Student: The target is acyl carrier protein from Pseudoxanthomonas: MNEKDRILDRLRTMLQERFDADPNQVTEETKLSQLGVDSILMADMMIDIESDLDFTFKTLDLPKNPSVGDVVRLIQESMQPAG

The starting antibody Fv is: VH: DVQLQESGPSLVKPSQTLSLTCSVTGDSVARKIWSWIRKFPGNRLEYMGFVFRRDITYYNPSLKSRISITRDTSKNQYYLDLNSVTTEDTATYYCANRHLEYWGQGTLVTVSA VL: DIVLTQSPATLSVTPGNSVSLSCRASQSVRKSLHWYQQKSHESPRLLIKYAKFLESGIPSRFSGSGSGTDFTLSINSVETEDFGMYFCQQDHLMSYTFGGGTKLEIK

Structure prediction before any mutation:
Amino acid sequence: MNEKDRILDRLRTMLQERFDADPNQVTEETKLSQLGVDSILMADMMIDIESDLDFTFKTLDLPKNPSVGDVVRLIQESMQPAG
Amino acid sequence: DVQLQESGPSLVKPSQTLSLTCSVTGDSVARKIWSWIRKFPGNRLEYMGFVFRRDITYYNPSLKSRISITRDTSKNQYYLDLNSVTTEDTATYYCANRHLEYWGQGTLVTVSA
Amino acid sequence: DIVLTQSPATLSVTPGNSVSLSCRASQSVRKSLHWYQQKSHESPRLLIKYAKFLESGIPSRFSGSGSGTDFTLSINSVETEDFGMYFCQQDHLMSYTFGGGTKLEIK
């Protein structure tokens, strides 16, 4: 999927720059806590994701220990037209 | 081509509120994160805070009881209010985006009786 | 508060020579350290983000390195337009502080 792949690549870049994560080892199953992203850093990162991808999250509903895939899904849901 | 321009008084009396406006062109105040920074005499820089969507702000703890950052998305502007100023608040004030990539020209505000 | 200590306070260099500017954090900021240049009567200009990533439009003679508490900005073959103030800034864990700056001046 081109949209999903672009979102994932952007997240990998952000995680590499900020948290020194190896993008070759970041998958959708990767837990953000394993990369050193706590709740404060998560909130900071989500704010930057909105700016970077020029959208607004419709909801911030993430499970407690979210994975990269959970964030990708939330971004994709928020980019969909209302309905 | 993001451009930011500070405006407001250059002189404020002690105990009053310092109020500044940042006018943004080339980007959206409504959708992005916008910051205020100041530089004191002697080249010390201080990050003051940012504003994002209506309920999301960050304020430097040293200023938290005195600072308010707000926005008017219809004018594509955002604002700094700093209450109860003293001469120690004399500084050049800058607006910038969240990650400080784009800065305004800066405006000198002197706090003096 | 995370304190950033820059050294030296002033660095005199002949154009063509190379220099390194130091920024030390009082506790780890991981990679969240950024470098700015400010010339007289101008606004600060972002040079390096996240310790080592060169901002678009910045000459390749600028580079950055470091992680955790010790960071370096390097300028290979200083040019006359490079003279001015250099600041480091961190934004780790929603904490935002600047270093005291290094003045780069002509020898």

Tutor: All structures and binding effects here are computed by a model rather than measured.

Student: Numbering sequentially along the heavy chain (HC) and light chain (LC), how well does it bind with isoleucine in place of LC Tyr50?

Tutor: Probably far less well. Tyr50, in CDR-L2, rests against target Glu17 and Arg18 and hydrogen-bonds to Arg18. Isoleucine has neither ring nor hydroxyl, and the variant finds no reliable pose.

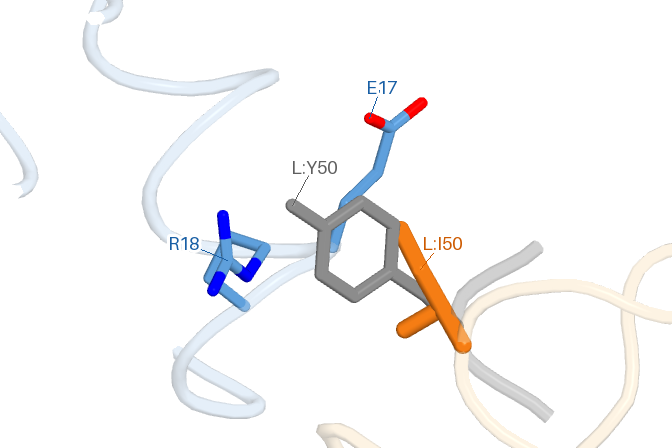
Isoleucine in place of LC Tyr50 near target Glu17 and Arg18, with the old side chain gray, the new one orange and target residues blue. Each close-up shows one of several predicted models, with close polar atoms joined by dashes; the text follows the consensus of the predictions, so the two can differ.

Student: Does asparagine in place of LC Tyr50 make a stronger or weaker binder?

Tutor: Weaker, by prediction, and again the pose is uncertain. Asparagine can hydrogen-bond but is much shorter, so polarity alone seems insufficient. The starting design remains the template.

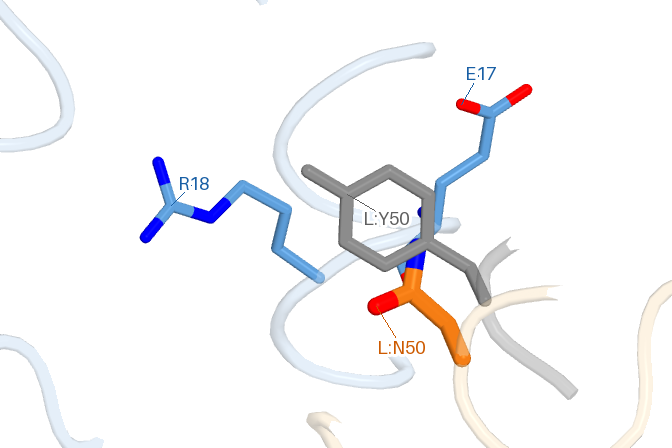
Asparagine in place of LC Tyr50, beside target Glu17 and Arg18.

Student: True or false: lysine in place of HC Arg53 loosens binding.

Tutor: False; it is predicted to bind more tightly. In CDR-H2, arginine only grazes target Glu50 and Thr56. Lysine settles against both and hydrogen-bonds to Thr56 and the Phe55 backbone, perhaps because its smaller tip fits better. LC Leu93 also gains contact with target Ile40. This becomes the template.

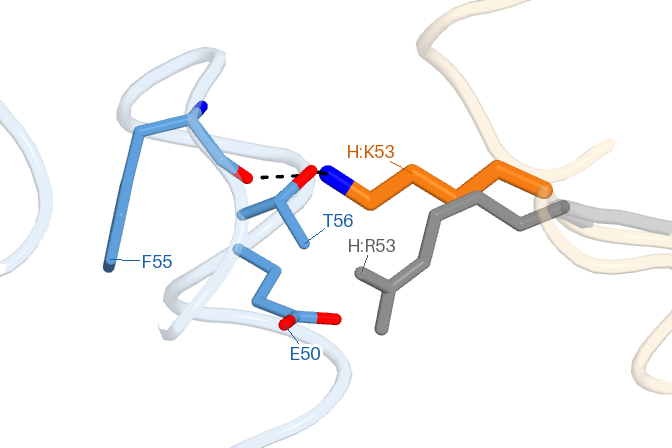
Lysine in place of HC Arg53 near target Glu50, Phe55 and Thr56, with the old binder overlaid on the new pose.

Student: What affinity change is expected with lysine in place of LC Arg30 and arginine in place of LC Tyr50?

Tutor: A large predicted decrease, with no dependable pose. Arg30, in CDR-L1, lies against target Phe19 and hydrogen-bonds to the Gly36 backbone, which lysine may not reproduce. Arginine at 50 could repel target Arg18. Either mutation may be responsible.

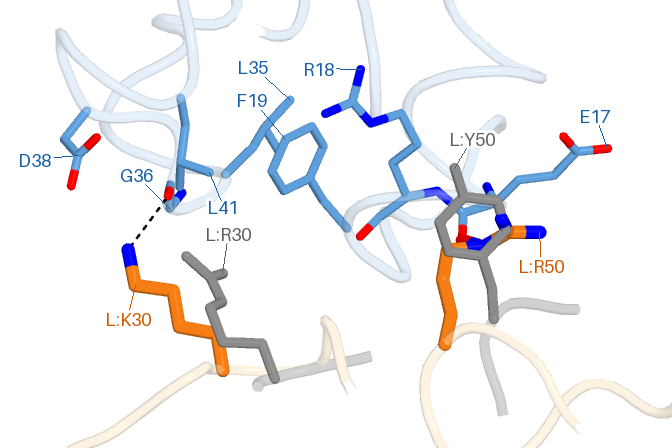
Lysine at LC 30 and arginine at LC 50, with target Glu17, Arg18, Phe19 and Gly36.

Student: How does it bind with valine in place of HC Ile33, methionine in place of HC His99, leucine in place of LC Tyr50 and arginine in place of LC Lys52?

Tutor: Probably far less well than the template. Valine loosens isoleucine's contact with target Ile47 and Ser51, and methionine loses histidine's hydrogen bond to target Asp48. Leucine still touches target Glu17 and Arg18 but cannot hydrogen-bond, while Arg52 keeps the salt bridge to target Asp20. The losses may add up.

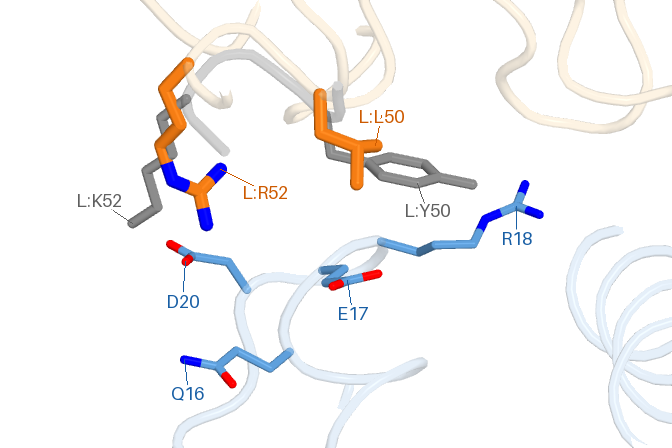
Leucine at LC 50 and arginine at LC 52, with target Gln16, Glu17, Arg18 and Asp20.

Student: Stronger or weaker with aspartate in place of LC Arg30?

Tutor: Much weaker in the model, which cannot place the binder with confidence. Aspartate probably lacks the reach to cover target Phe19, cannot donate arginine's hydrogen bond to Gly36, and brings negative charge to an acidic protein.

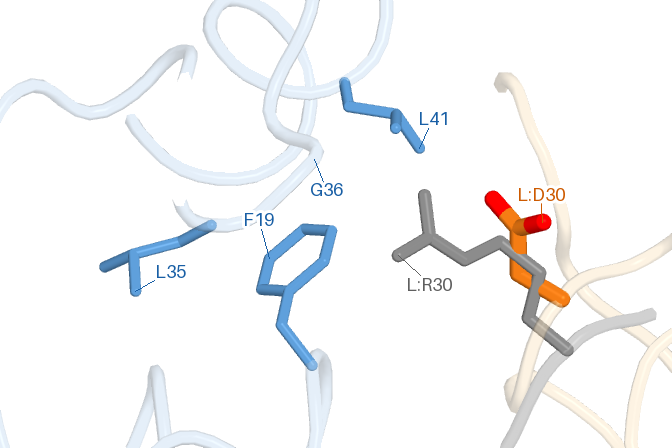
Aspartate in place of LC Arg30, near target Phe19, Leu35, Gly36 and Leu41.

Student: True or false: binding weakens with tyrosine in place of HC Phe52, glutamine in place of HC His99, leucine in place of LC Phe53 and asparagine in place of LC His92.

Tutor: True, it is predicted to bind less tightly. Tyrosine gains a hydrogen bond to target Glu50 but loses Ser51. Glutamine drops the bond to target Asp48, leucine keeps target Glu17 but loses Gln16, and asparagine, like histidine, only brushes target Leu41. The new bond apparently cannot compensate.

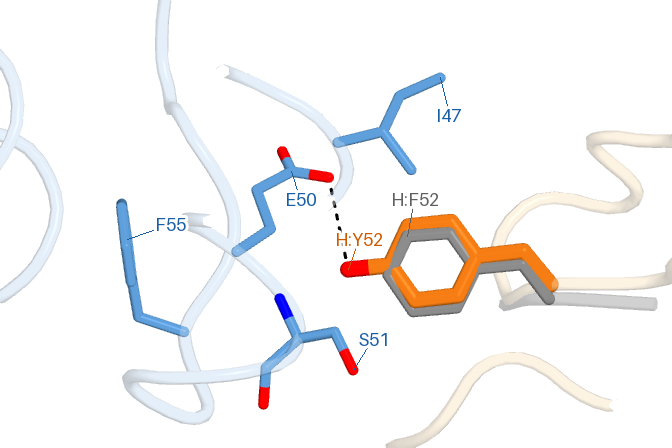
Tyrosine in place of HC Phe52, with target Ile47, Glu50, Ser51 and Phe55.

Student: What should affinity do with isoleucine in place of HC Phe52 and arginine in place of LC Lys52?

Tutor: The prediction is an increase, making this the template. Isoleucine keeps only target Ile47, and arginine preserves the bridge to target Asp20. HC His99 now leans on target Asp48 and LC Met94 on Ile47, but HC Lys53 loses target Thr56. These contacts don't clearly explain the gain.

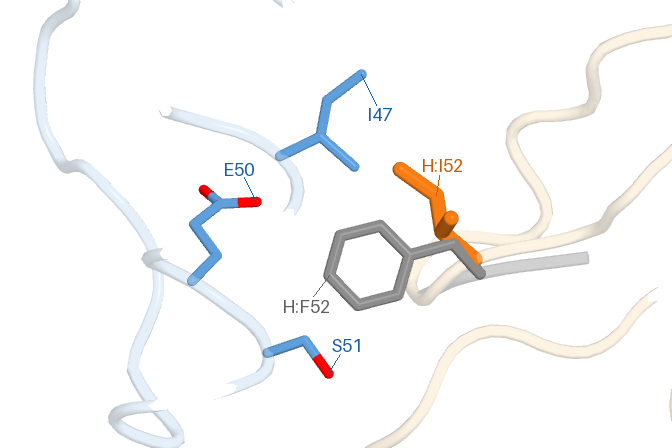
Isoleucine in place of HC Phe52, with target Ile47, Glu50 and Ser51.

Student: How does it bind with methionine in place of LC Arg30 and threonine in place of LC Lys31?

Tutor: Probably much less well. Methionine retains target Phe19 but loses the hydrogen bond to Gly36. Threonine trades lysine's salt bridge with target Asp20 for a hydrogen bond to the Arg18 backbone. Removing positive charge from this loop plausibly hurts.

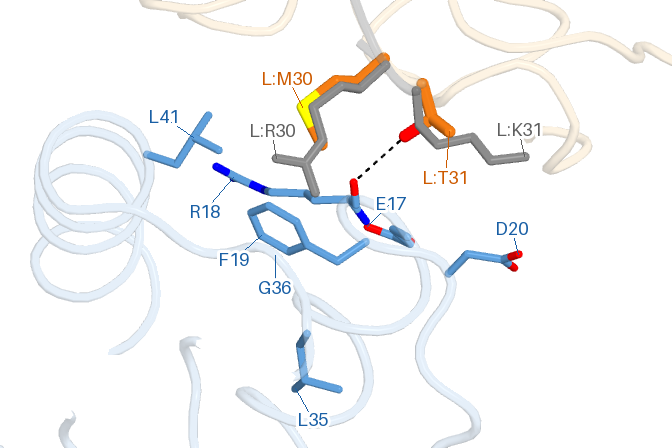
Methionine at LC 30 and threonine at LC 31, with target Arg18, Phe19, Asp20 and Gly36.

Student: Stronger or weaker with glutamate in place of HC Lys53 and lysine in place of LC Arg52?

Tutor: Far weaker, as modelled, with no trustworthy pose. Lysine at LC 52 bridged to target Asp20 in earlier templates, so glutamate is the likelier cause. It cannot donate Lys53's hydrogen bond to the target Phe55 backbone and may repel target Glu50.

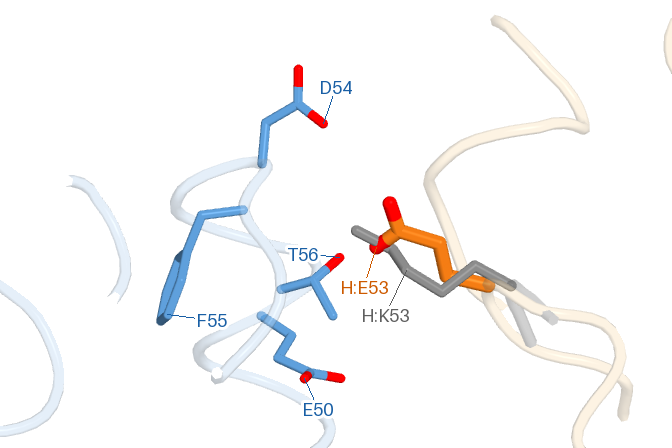
Glutamate in place of HC Lys53, overlaid on the earlier pose, with target Glu50, Asp54, Phe55 and Thr56.

Student: True or false: binding weakens with leucine in place of HC Ile33, arginine in place of HC Lys53, glycine in place of HC Arg54 and histidine in place of LC Lys31.

Tutor: True; predicted binding falls sharply. Arg53 takes over Arg54's salt bridge to target Glu50 but gives up the Phe55 backbone bond, and glycine makes no lasting contact. Leucine hardly reaches target Ile47, and histidine loses the bridge to target Asp20. No single mutation can be blamed.

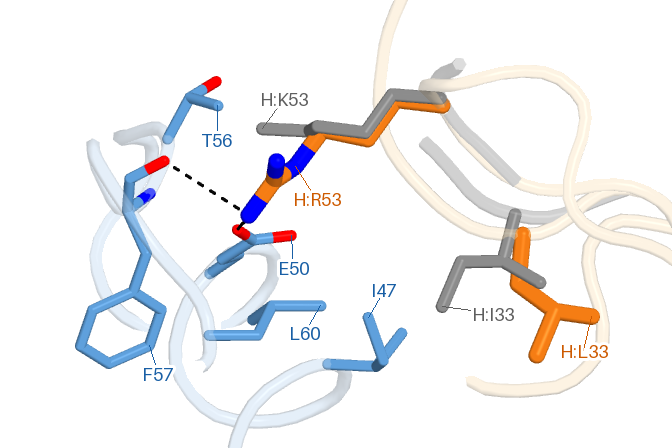
Arginine at HC 53 and leucine at HC 33 near target Ile47, Glu50, Thr56 and Leu60, with the old binder overlaid on the new pose.

Student: What affinity change comes with leucine in place of HC Arg31, phenylalanine in place of HC Ile52, arginine in place of LC Lys49 and phenylalanine in place of LC His92?

Tutor: A predicted increase, so this becomes the template. Leu31 still touches target Asp54, while neighbouring HC Lys32 takes over the salt bridge. Phe52 covers target Ile47, Glu50 and Ser51, Phe92 sits against target Leu41, and framework Arg49 keeps the bridge to target Glu17. Fuller packing may outweigh the lost bonds from HC Arg98 to target Asp44 and HC His99 to target Asp48, though no mutation is isolated.

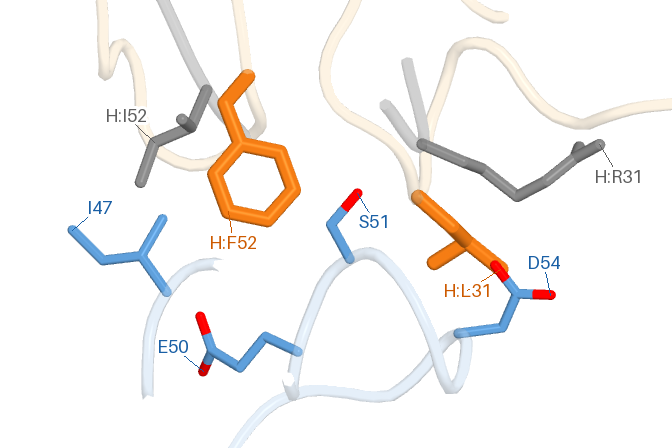
Leucine at HC 31 and phenylalanine at HC 52, with target Ile47, Glu50, Ser51 and Asp54.

Student: How does it bind with lysine in place of HC Leu31 and arginine in place of HC Ile33?

Tutor: Probably less well, despite new salt bridges from Lys31 to target Asp54 and Arg33 to target Asp48. Ile33's packing and backbone hydrogen bond with target Ser51 disappear, and HC Phe52 leaves target Ile47 and Glu50. Added charge seems a poor trade for that fit.

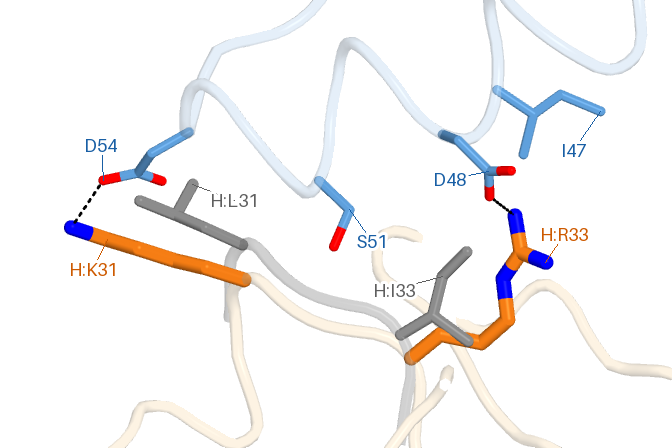
Arginine at HC 33 and lysine at HC 31, with target Ile47, Asp48, Ser51 and Asp54.

Student: Stronger or weaker with asparagine in place of LC Leu93?

Tutor: Much weaker, by prediction. Leucine, in CDR-L3, nestles against target Ile40, Leu41 and Asp44, whereas asparagine keeps only Ile40. A polar amide probably suits this largely hydrophobic patch poorly.

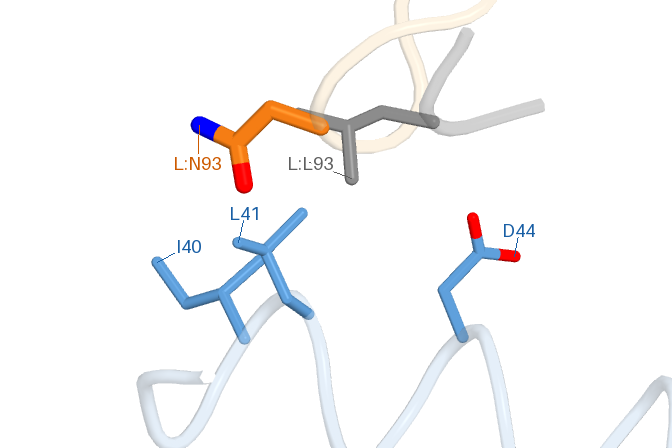
Asparagine in place of LC Leu93, with target Ile40, Leu41 and Asp44.

Student: True or false: alanine in place of LC Leu93 loosens binding.

Tutor: True, and the predicted loss is large. Alanine is nonpolar but makes no sustained target contact, suggesting that the patch needs bulk too.

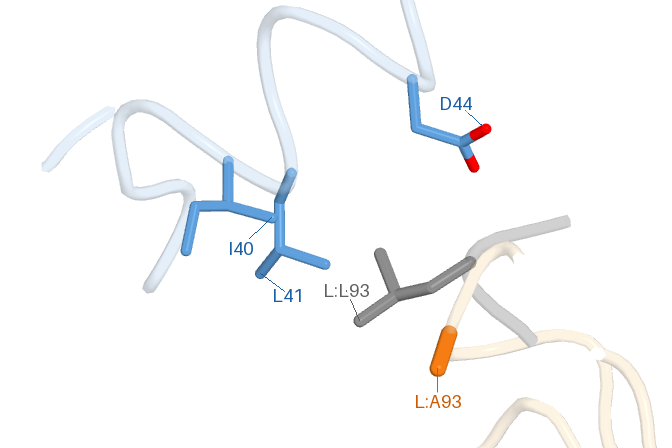
Alanine in place of LC Leu93, with target Ile40, Leu41 and Asp44.

Student: What affinity change is expected with glycine in place of both HC Arg98 and LC Tyr50?

Tutor: A large predicted decrease, with no settled pose. Glycine can supply neither Arg98's salt bridge from CDR-H3 to target Asp48 nor Tyr50's contacts with target Glu17 and Arg18. Their separate costs are unknown.

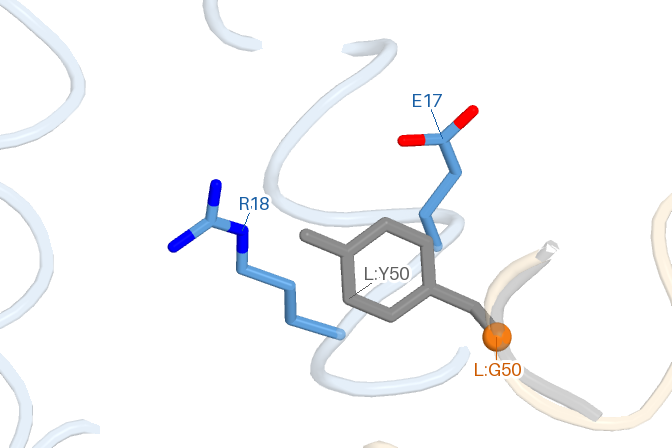
Glycine in place of LC Tyr50, overlaid on the earlier pose, with target Glu17 and Arg18.

Student: Which design is best overall?

Tutor: The current template, carrying HC Leu31 and Lys53 with LC Arg49, Arg52 and Phe92, and with HC Phe52 restored. It has a confidently modelled interface and is predicted to bind far better than the start: VH: DVQLQESGPSLVKPSQTLSLTCSVTGDSVALKIWSWIRKFPGNRLEYMGFVFKRDITYYNPSLKSRISITRDTSKNQYYLDLNSVTTEDTATYYCANRHLEYWGQGTLVTVSA VL: DIVLTQSPATLSVTPGNSVSLSCRASQSVRKSLHWYQQKSHESPRLLIRYARFLESGIPSRFSGSGSGTDFTLSINSVETEDFGMYFCQQDFLMSYTFGGGTKLEIK

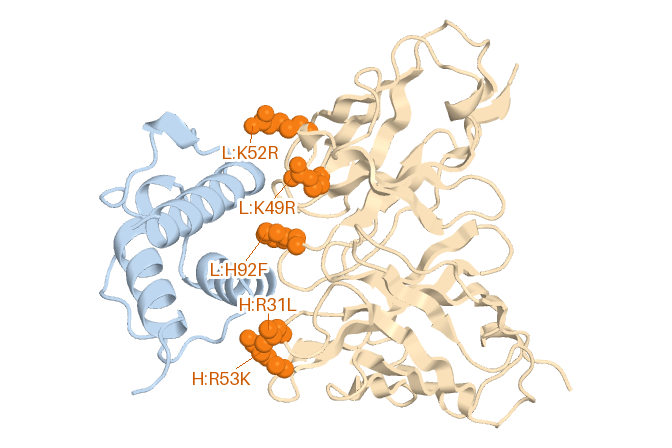
The final complex, with the target pale blue, the binder pale orange and side chains that differ from the start as orange spheres.

Student: What does this target want from a binder?

Tutor: The predictions favor positive side chains facing its acidic residues: LC Lys31 and Arg52 at Asp20, LC Arg49 at Glu17, HC Arg98 at Asp48, HC Arg54 at Glu50 and HC Lys32 at Asp54. They also favor tyrosine at LC 50 against target Glu17 and Arg18, arginine at LC 30 over target Phe19, and lysine at HC 53 by the target Phe55 backbone.

The target's Ile40, Leu41 and Ile47 appear to need bulky nonpolar partners, above all LC Leu93, supported by LC Phe92, LC Met94 and phenylalanine or isoleucine at HC 52. The predictions argue against replacing LC Tyr50, making LC 93 small or polar, putting acids at LC 30 or HC 53, and adding salt bridges at the expense of packing around HC Ile33.